A surface that mixes exposed charges with aromatic and aliphatic side chains poses a difficult chemical problem. A binder must cover the nonpolar parts while supplying partners for any polar groups it takes away from water. The site studied here, on a bacterial protein of the gamma-glutamylcyclotransferase family, was of this kind, and the binder was a minibinder of 94 residues. All structures and outcomes below were computed, and no experiment supports them.

Target sequence: MKELVFVYGSLRRGQSHHPLLRHAKYLGAHKTEPCYTMFGMGPFPAITDGGSTAIIGEVFAVDGRTLSRLDEFEDCPAEYFRRRIVTPFGKAWVYVYRYAPKAAVIPTGDWCDR

Starting binder sequence: DDDDDDEATIEAAVRSLLDYVRRLGYDRVLRAVDPEDLLETIRAAGVPLDPDDAAWNVVRHVNVAVHAYVPRLSPEDARELRRAQSVFKHEALR

Predicted complex (target, then binder):
Amino acid sequence: MKELVFVYGSLRRGQSHHPLLRHAKYLGAHKTEPCYTMFGMGPFPAITDGGSTAIIGEVFAVDGRTLSRLDEFEDCPAEYFRRRIVTPFGKAWVYVYRYAPKAAVIPTGDWCDR
Amino acid sequence: DDDDDDEATIEAAVRSLLDYVRRLGYDRVLRAVDPEDLLETIRAAGVPLDPDDAAWNVVRHVNVAVHAYVPRLSPEDARELRRAQSVFKHEALR
Repeated sequence: MKELVFVYGSLRRGQSHHPLLRHAKYLGAHKTEPCYTMFGMGPFPAITDGGSTAIIGEVFAVDGRTLSRLDEFEDCPAEYFRRRIVTPFGKAWVYVYRYAPKAAVIPTGDWCDR
Repeated sequence: DDDDDDEATIEAAVRSLLDYVRRLGYDRVLRAVDPEDLLETIRAAGVPLDPDDAAWNVVRHVNVAVHAYVPRLSPEDARELRRAQSVFKHEALR
């Protein structure tokens, strides 16, 4: 029972909240199709649908408990929703912000090289 | 009993959220939020608590608090409360 999750912000390796994935298996890096916008929300980013930015991130295999914790962390489905995207590792969940944030755009799409 | 401990946990979550809203400078939101009404709302939601996971229990109550208050706020105040929610959760789980 494993799900794949694509993470692009504070959950990435070396980032502040990566320990939430401490039991997950890292599969590799991935760059999405260029159909998002990334915003800096302060100490973390959010992405929204729409725009022309490819998002840089990492794919992990997670168990059901970890996915449930990620949903709570992201306040899904109220604040973020998740949907599947295709990656070289299989279909992975990505958290997408429901609202239009009043925040600076990160045009690189890469939280770790912003 | 467990009910008294649950009440203390709920109160701690409310106080923590309001403290983060204050520290982030969202004073309009603070004036719109009544702590006692927020406590009653969270209490009525009946969020299951994991006794081994205190930080996550706080996160769950903050989520409930935000869900309850967002519909009562202007769109702009709701947006600010959600930003505070996200910052709070990132700091609480560091």

The binder faced the target mainly with its fourth and fifth helices. Each variant was made from the working design, the best one found up to that point, and was compared with it.

The first variant combined D53E and N63L. The binder's D53, in a loop, formed a salt bridge with the target's R69, while N63, on helix 4, hydrogen-bonded to the backbone of the target's E72 and lay against its D75. This variant was predicted to bind far worse, and no reliable pose emerged. Leucine cannot replace an amide's hydrogen bond, and the longer glutamate may have misplaced the loop's charge, but the two effects could not be separated.

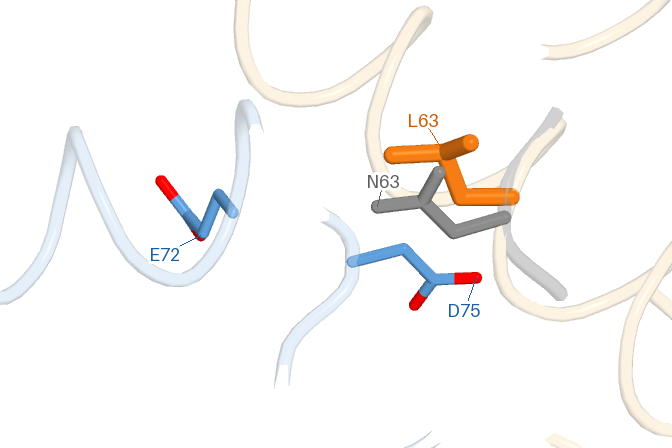
N63L near the target's E72 and D75, with the variant laid onto the earlier pose, the old side chain gray, the new one orange and target residues blue. Each close-up shows one of several predicted models, with close polar atoms joined by dashes; the discussion ignores those that don't recur across predictions.

R82D changed an arginine on helix 5 that paired with the target's D75 and rested on its Y99. The edit was predicted to destabilize the complex greatly, leaving the binder's placement uncertain. An aspartate here would bring negative charge toward the target's D75 and E79, so repulsion was a likely cause, along with the loss of a side chain long enough to cover the tyrosine.

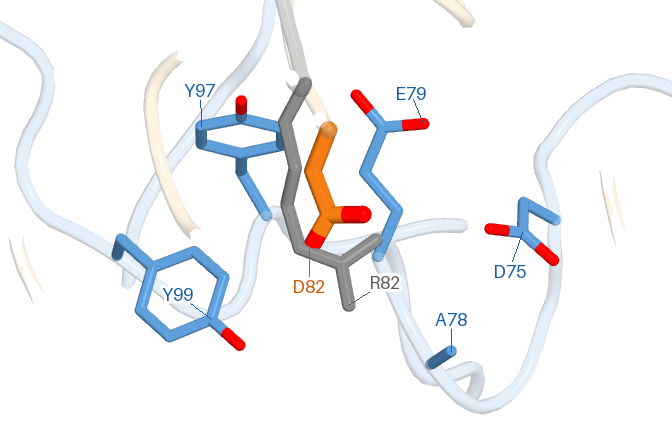
R82D with the target's D75, A78, E79, Y97 and Y99.

Next came N63W with R79K. The binder's N63 touched the target's E72 and D75, and R79, on helix 5, lay against the target's K102 despite their like charges. The pair came out far behind in the prediction, without a dependable model of the complex. Tryptophan may have been too bulky for the asparagine's polar niche, while lysine would have left the charge conflict in place. Neither edit was tested alone.

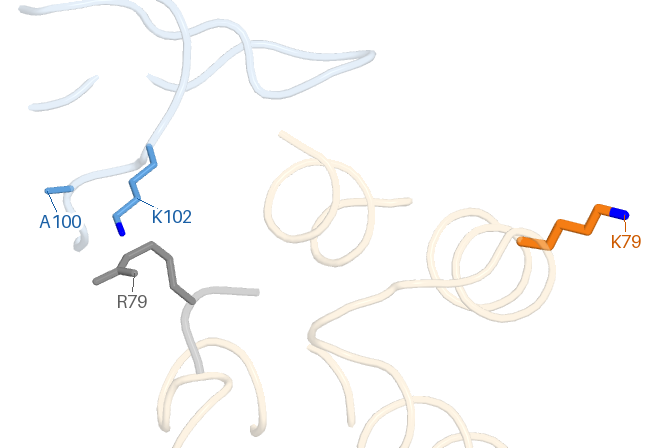
R79K near the target's A100 and K102, with the variant laid onto the earlier pose.

Another variant carried W56P, R60K and R79K. On helix 4, W56 nestled against the target's L20, R69, E72 and F73, and R60 made a salt bridge with E72, close to the like charge of R69. The binder's R79 again started beside the target's K102. The result was a much poorer predicted binder that could not be placed with confidence. Proline removes the broad indole surface and tends to break a helix, which made W56P the natural suspect, though the lysines may have contributed.

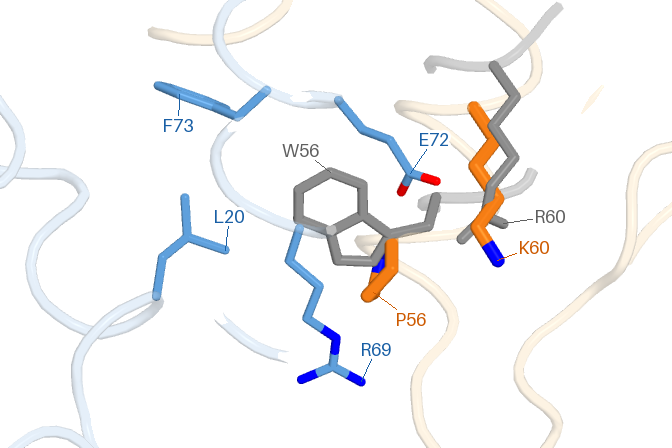
W56P and R60K with the target's L20, R69, E72 and F73.

K89W replaced a helix 5 lysine that hydrogen-bonded to the backbone of the target's F73 and formed a salt bridge with its E79. Predicted binding became far worse, and the model settled on no trustworthy arrangement. An aromatic ring might look suitable beside a phenylalanine, but the lysine's polar partners there were backbone and carboxylate oxygens, which a flexible, positive side chain probably served much better.

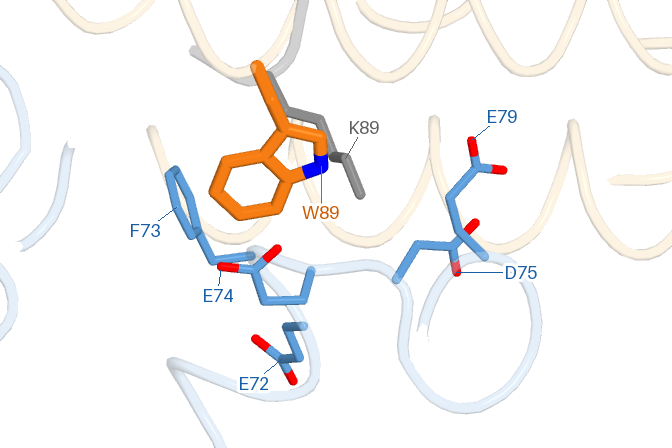
K89W with the target's E72, F73, E74, D75 and E79.

R60E reversed the charge of a binder residue that sat near the target's R69 and was paired with its E72. This variant was predicted to bind worse, and its pose was unresolved. Although glutamate could in principle attract the target's arginine, it would also turn the salt bridge with E72 into a repulsion. The outcome suggested that the existing pairing mattered more than the nearby like charge.

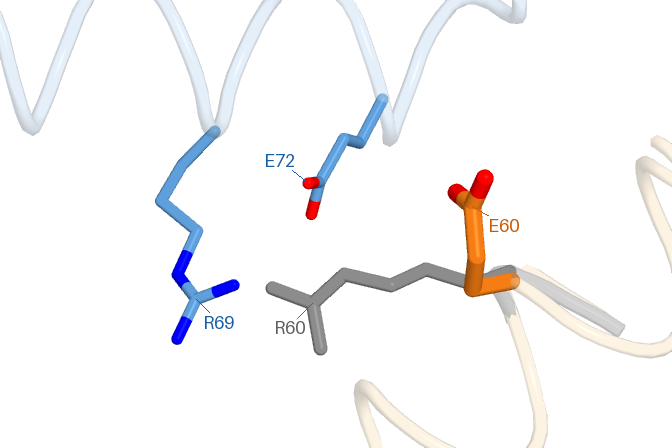
R60E with the target's R69 and E72.

D50Q, R60V and L93V were then tried together. The binder's loop residue D50 paired with the target's R69, R60 paired with the target's E72, and L93, on helix 5, leaned on the target's F73. The combination came out behind in the prediction and gave no credible pose. It removed charges needed for salt bridges and shortened a nonpolar side chain, and any of these changes could have been responsible. The starting sequence remained the working design.

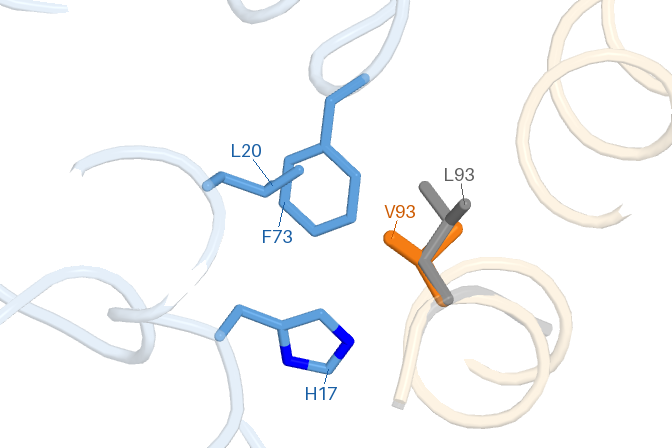
L93V with the target's H17, L20 and F73.

Q85K altered a helix 5 glutamine that lay against the target's D75 and hydrogen-bonded to it. The variant was predicted to bind far better and became the working design. The new lysine formed salt bridges with both D75 and E79 of the target, so a neutral donor had given way to a positive charge within reach of neighboring carboxylates. That was the likely source of the gain.

The surroundings adjusted too. The binder's R83 now packed against the target's M41, and K89 against its F73. Meanwhile the binder's N63 lost its backbone hydrogen bond and H67, on helix 4, no longer rested on the target's D75.

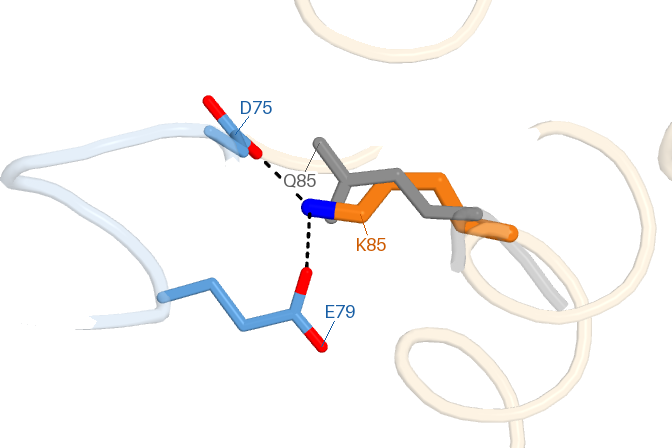
Q85K with the target's D75 and E79.

On this new background, R82N was paired with L93F. The binder's R82 now chiefly rested on the target's Y99, and L93 on its F73. The variant was a much poorer predicted binder. N82 lost the tyrosine and only grazed the target's D75 and E79, whereas F93 stayed against F73 and added a backbone hydrogen bond to the target's H17. The binder's N63 also regained its hydrogen bond, and K85 packed against the target's D75. As with R82D, a long cation had been replaced by a short side chain, a plausible cause, although the larger ring at position 93 could not be cleared.

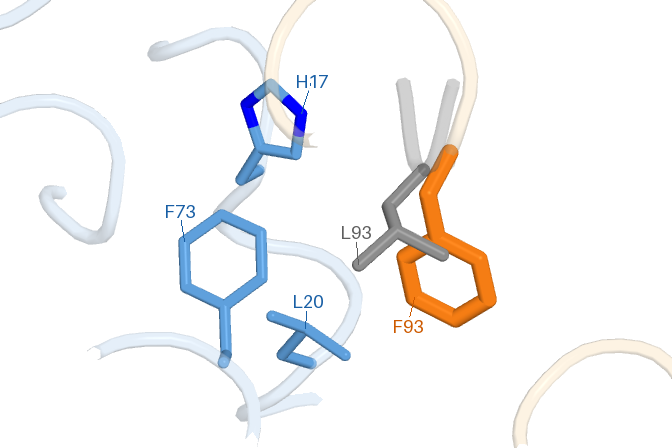
L93F with the target's H17, L20 and F73.

R83P edited a helix 5 arginine that touched the target's M41 and hydrogen-bonded to the backbone of its K102. It was predicted to destabilize the complex severely. Proline still reached the methionine, but the hydrogen bond disappeared. The binder's K89 also came away from the target's F73, while H67 returned to the target's D75. Because proline lacks a backbone amide hydrogen, it may have distorted the helix that carried much of the interface.

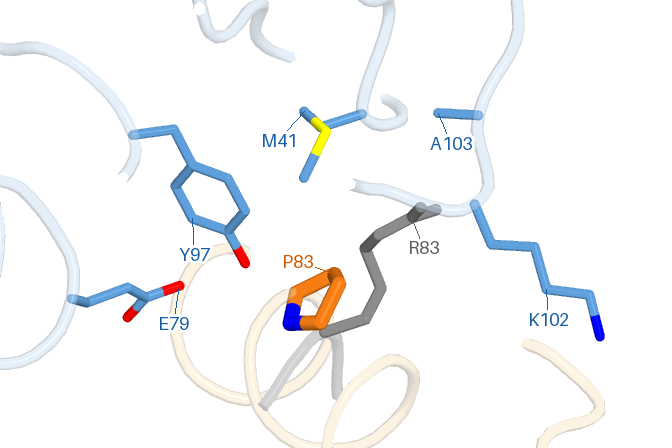
R83P with the target's M41, E79, Y97, K102 and A103.

The following variant combined R60K, V87L and L93S. In the working design, R60 paired with the target's E72, V87 on helix 5 touched the target's P43, and L93 covered part of its F73. This set fell far behind in the prediction, with no convincing docked structure. Serine would offer the phenylalanine little nonpolar surface, leucine might crowd the proline, and lysine might not reproduce arginine's geometry. Their individual shares were unknown.

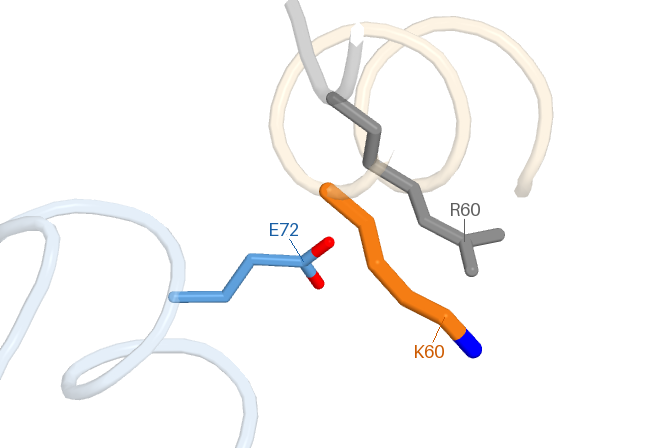
R60K near the target's E72, with the variant laid onto the earlier pose.

N63Q and R83Y came next. The binder's N63 at this stage simply lay against the target's D75, while R83 contacted the target's M41 and the backbone of its K102. Together the edits were predicted to stabilize the complex, and both entered the working design. Q63 restored the hydrogen bond to the backbone of the target's E72 and kept the contact with D75. Y83 packed against the target's M41 and F44 and hydrogen-bonded to the M41 backbone, although the binder's H90 lost its bond to the target's S10.

Glutamine plausibly helped by keeping an amide, which leucine and tryptophan lacked, and extending its reach. Tyrosine offered a ring to a nonpolar patch without proline's cost to the helix. The credit belonged to the pair, since neither edit was isolated.

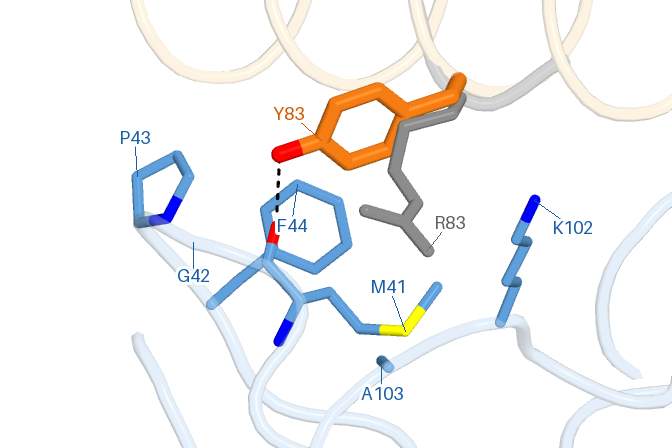
R83Y with the target's M41, G42, P43, F44, K102 and A103.

E80R reversed the charge at a position on the binder's helix 5 that had no persistent contact with the target. Predicted binding was essentially unchanged, and the edit was not kept. The arginine found no lasting partner either, suggesting that added positive charge helped only where it could reach a suitable group.

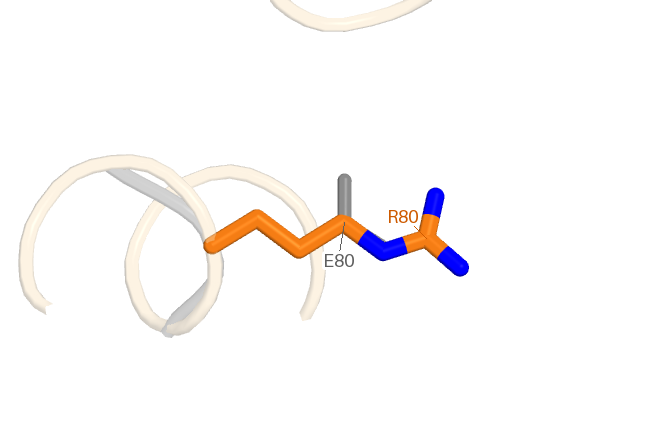
E80R, with no target residue close enough to be drawn.

R94I changed the binder's terminal residue, which only brushed the target's S16 and H17. The variant came out about level in the prediction and was set aside. Isoleucine packed against the target's H17, and the binder's H90 gained hydrogen bonds to the target's S16 and the P43 backbone, along with packing on P43. However, H90 also left the target's F73, so the gains and the loss may have offset each other.

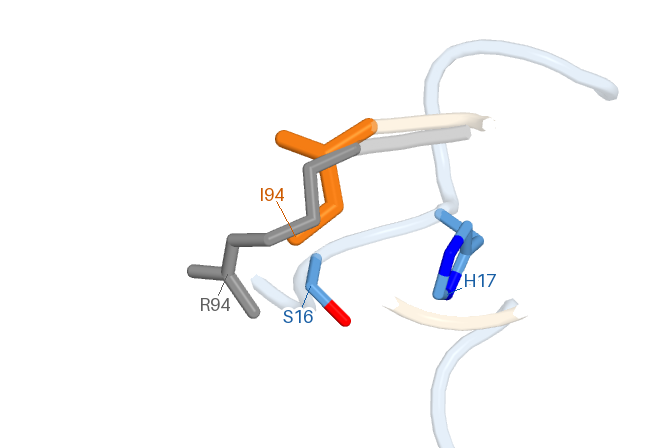
R94I with the target's S16 and H17.

K85E was tested with V87S. The binder's K85 bridged the target's D75 and E79, while V87 by now made only slight contact with the target's F44. This variant was predicted to bind far worse and had no reliable pose. Placing a carboxylate between the target's acids was the likelier cause, consistent with the earlier response to Q85K, though serine may have added to the loss.

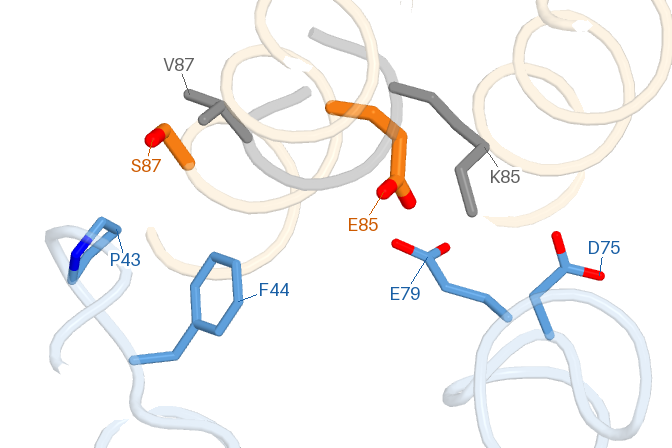
K85E and V87S with the target's P43, F44, D75 and E79.

A55P, H61F and H67N all fell on helix 4. The binder's A55 and H61 had no sustained contact with the target, whereas H67 hydrogen-bonded to the target's D75 and lay against D75 and A78. The variant was a better predicted binder, and all three edits were carried forward. N67 kept the hydrogen bond but gave up the packing, and P55 and F61 still made no steady contact with the target. The contacts therefore did not explain the gain. An effect on the binder's own fold was possible, but untested.

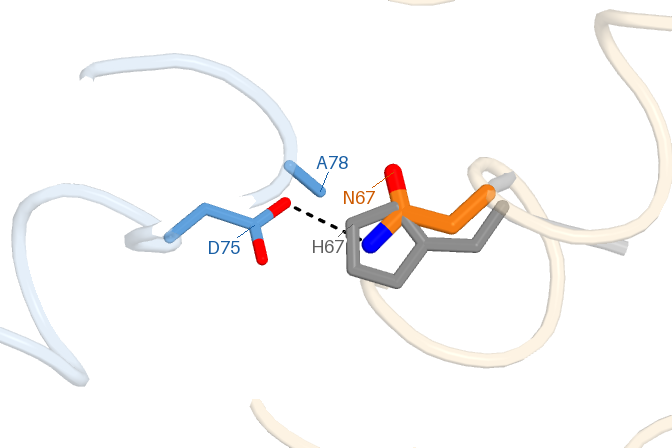
H67N with the target's D75 and A78.

That variant was the best overall, carrying A55P, H61F, N63Q, H67N, R83Y and Q85K. It was predicted to bind far better than the starting design, and its interface was modelled with confidence.

Final binder sequence: DDDDDDEATIEAAVRSLLDYVRRLGYDRVLRAVDPEDLLETIRAAGVPLDPDDAPWNVVRFVQVAVNAYVPRLSPEDARELRYAKSVFKHEALR

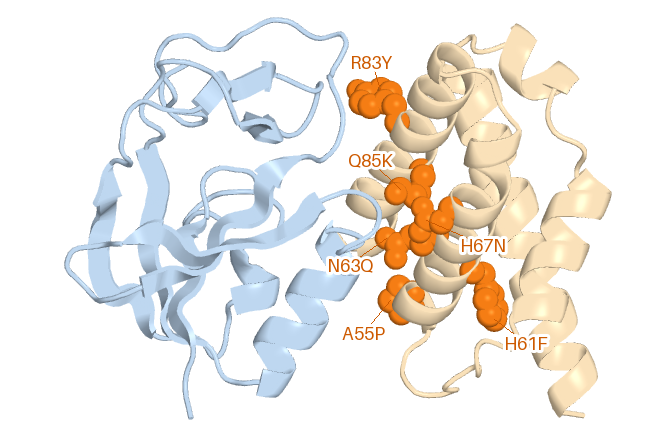
The final complex, with the target pale blue, the binder pale orange and the side chains that differ from the start as orange spheres.

The predictions favored a binder that met the target's acidic stretch with well-placed cations and hydrogen-bond donors. The clearest preference was for lysine at binder position 85, between the target's D75 and E79. Arginines at 60 and 82 and lysine at 89 were also favored, facing the target's E72, Y99 and F73 backbone respectively. Amides at 63 and 67 suited the target's E72 backbone and D75, though they were tested only in combinations. The binder's D53 and S86 supplied further polar links, to the target's R69 and E79.

For the nonpolar parts, the best model placed the binder's W56, H90 and L93 around the target's F73, and Y83 against the target's M41 and F44. The predictions argued against acids at binder positions 60, 82 and 85, tryptophan at 89 and proline at 83. With less certainty, because other edits came with them, they also disfavored large nonpolar side chains at 63, proline at 56 and replacements for the leucine at 93.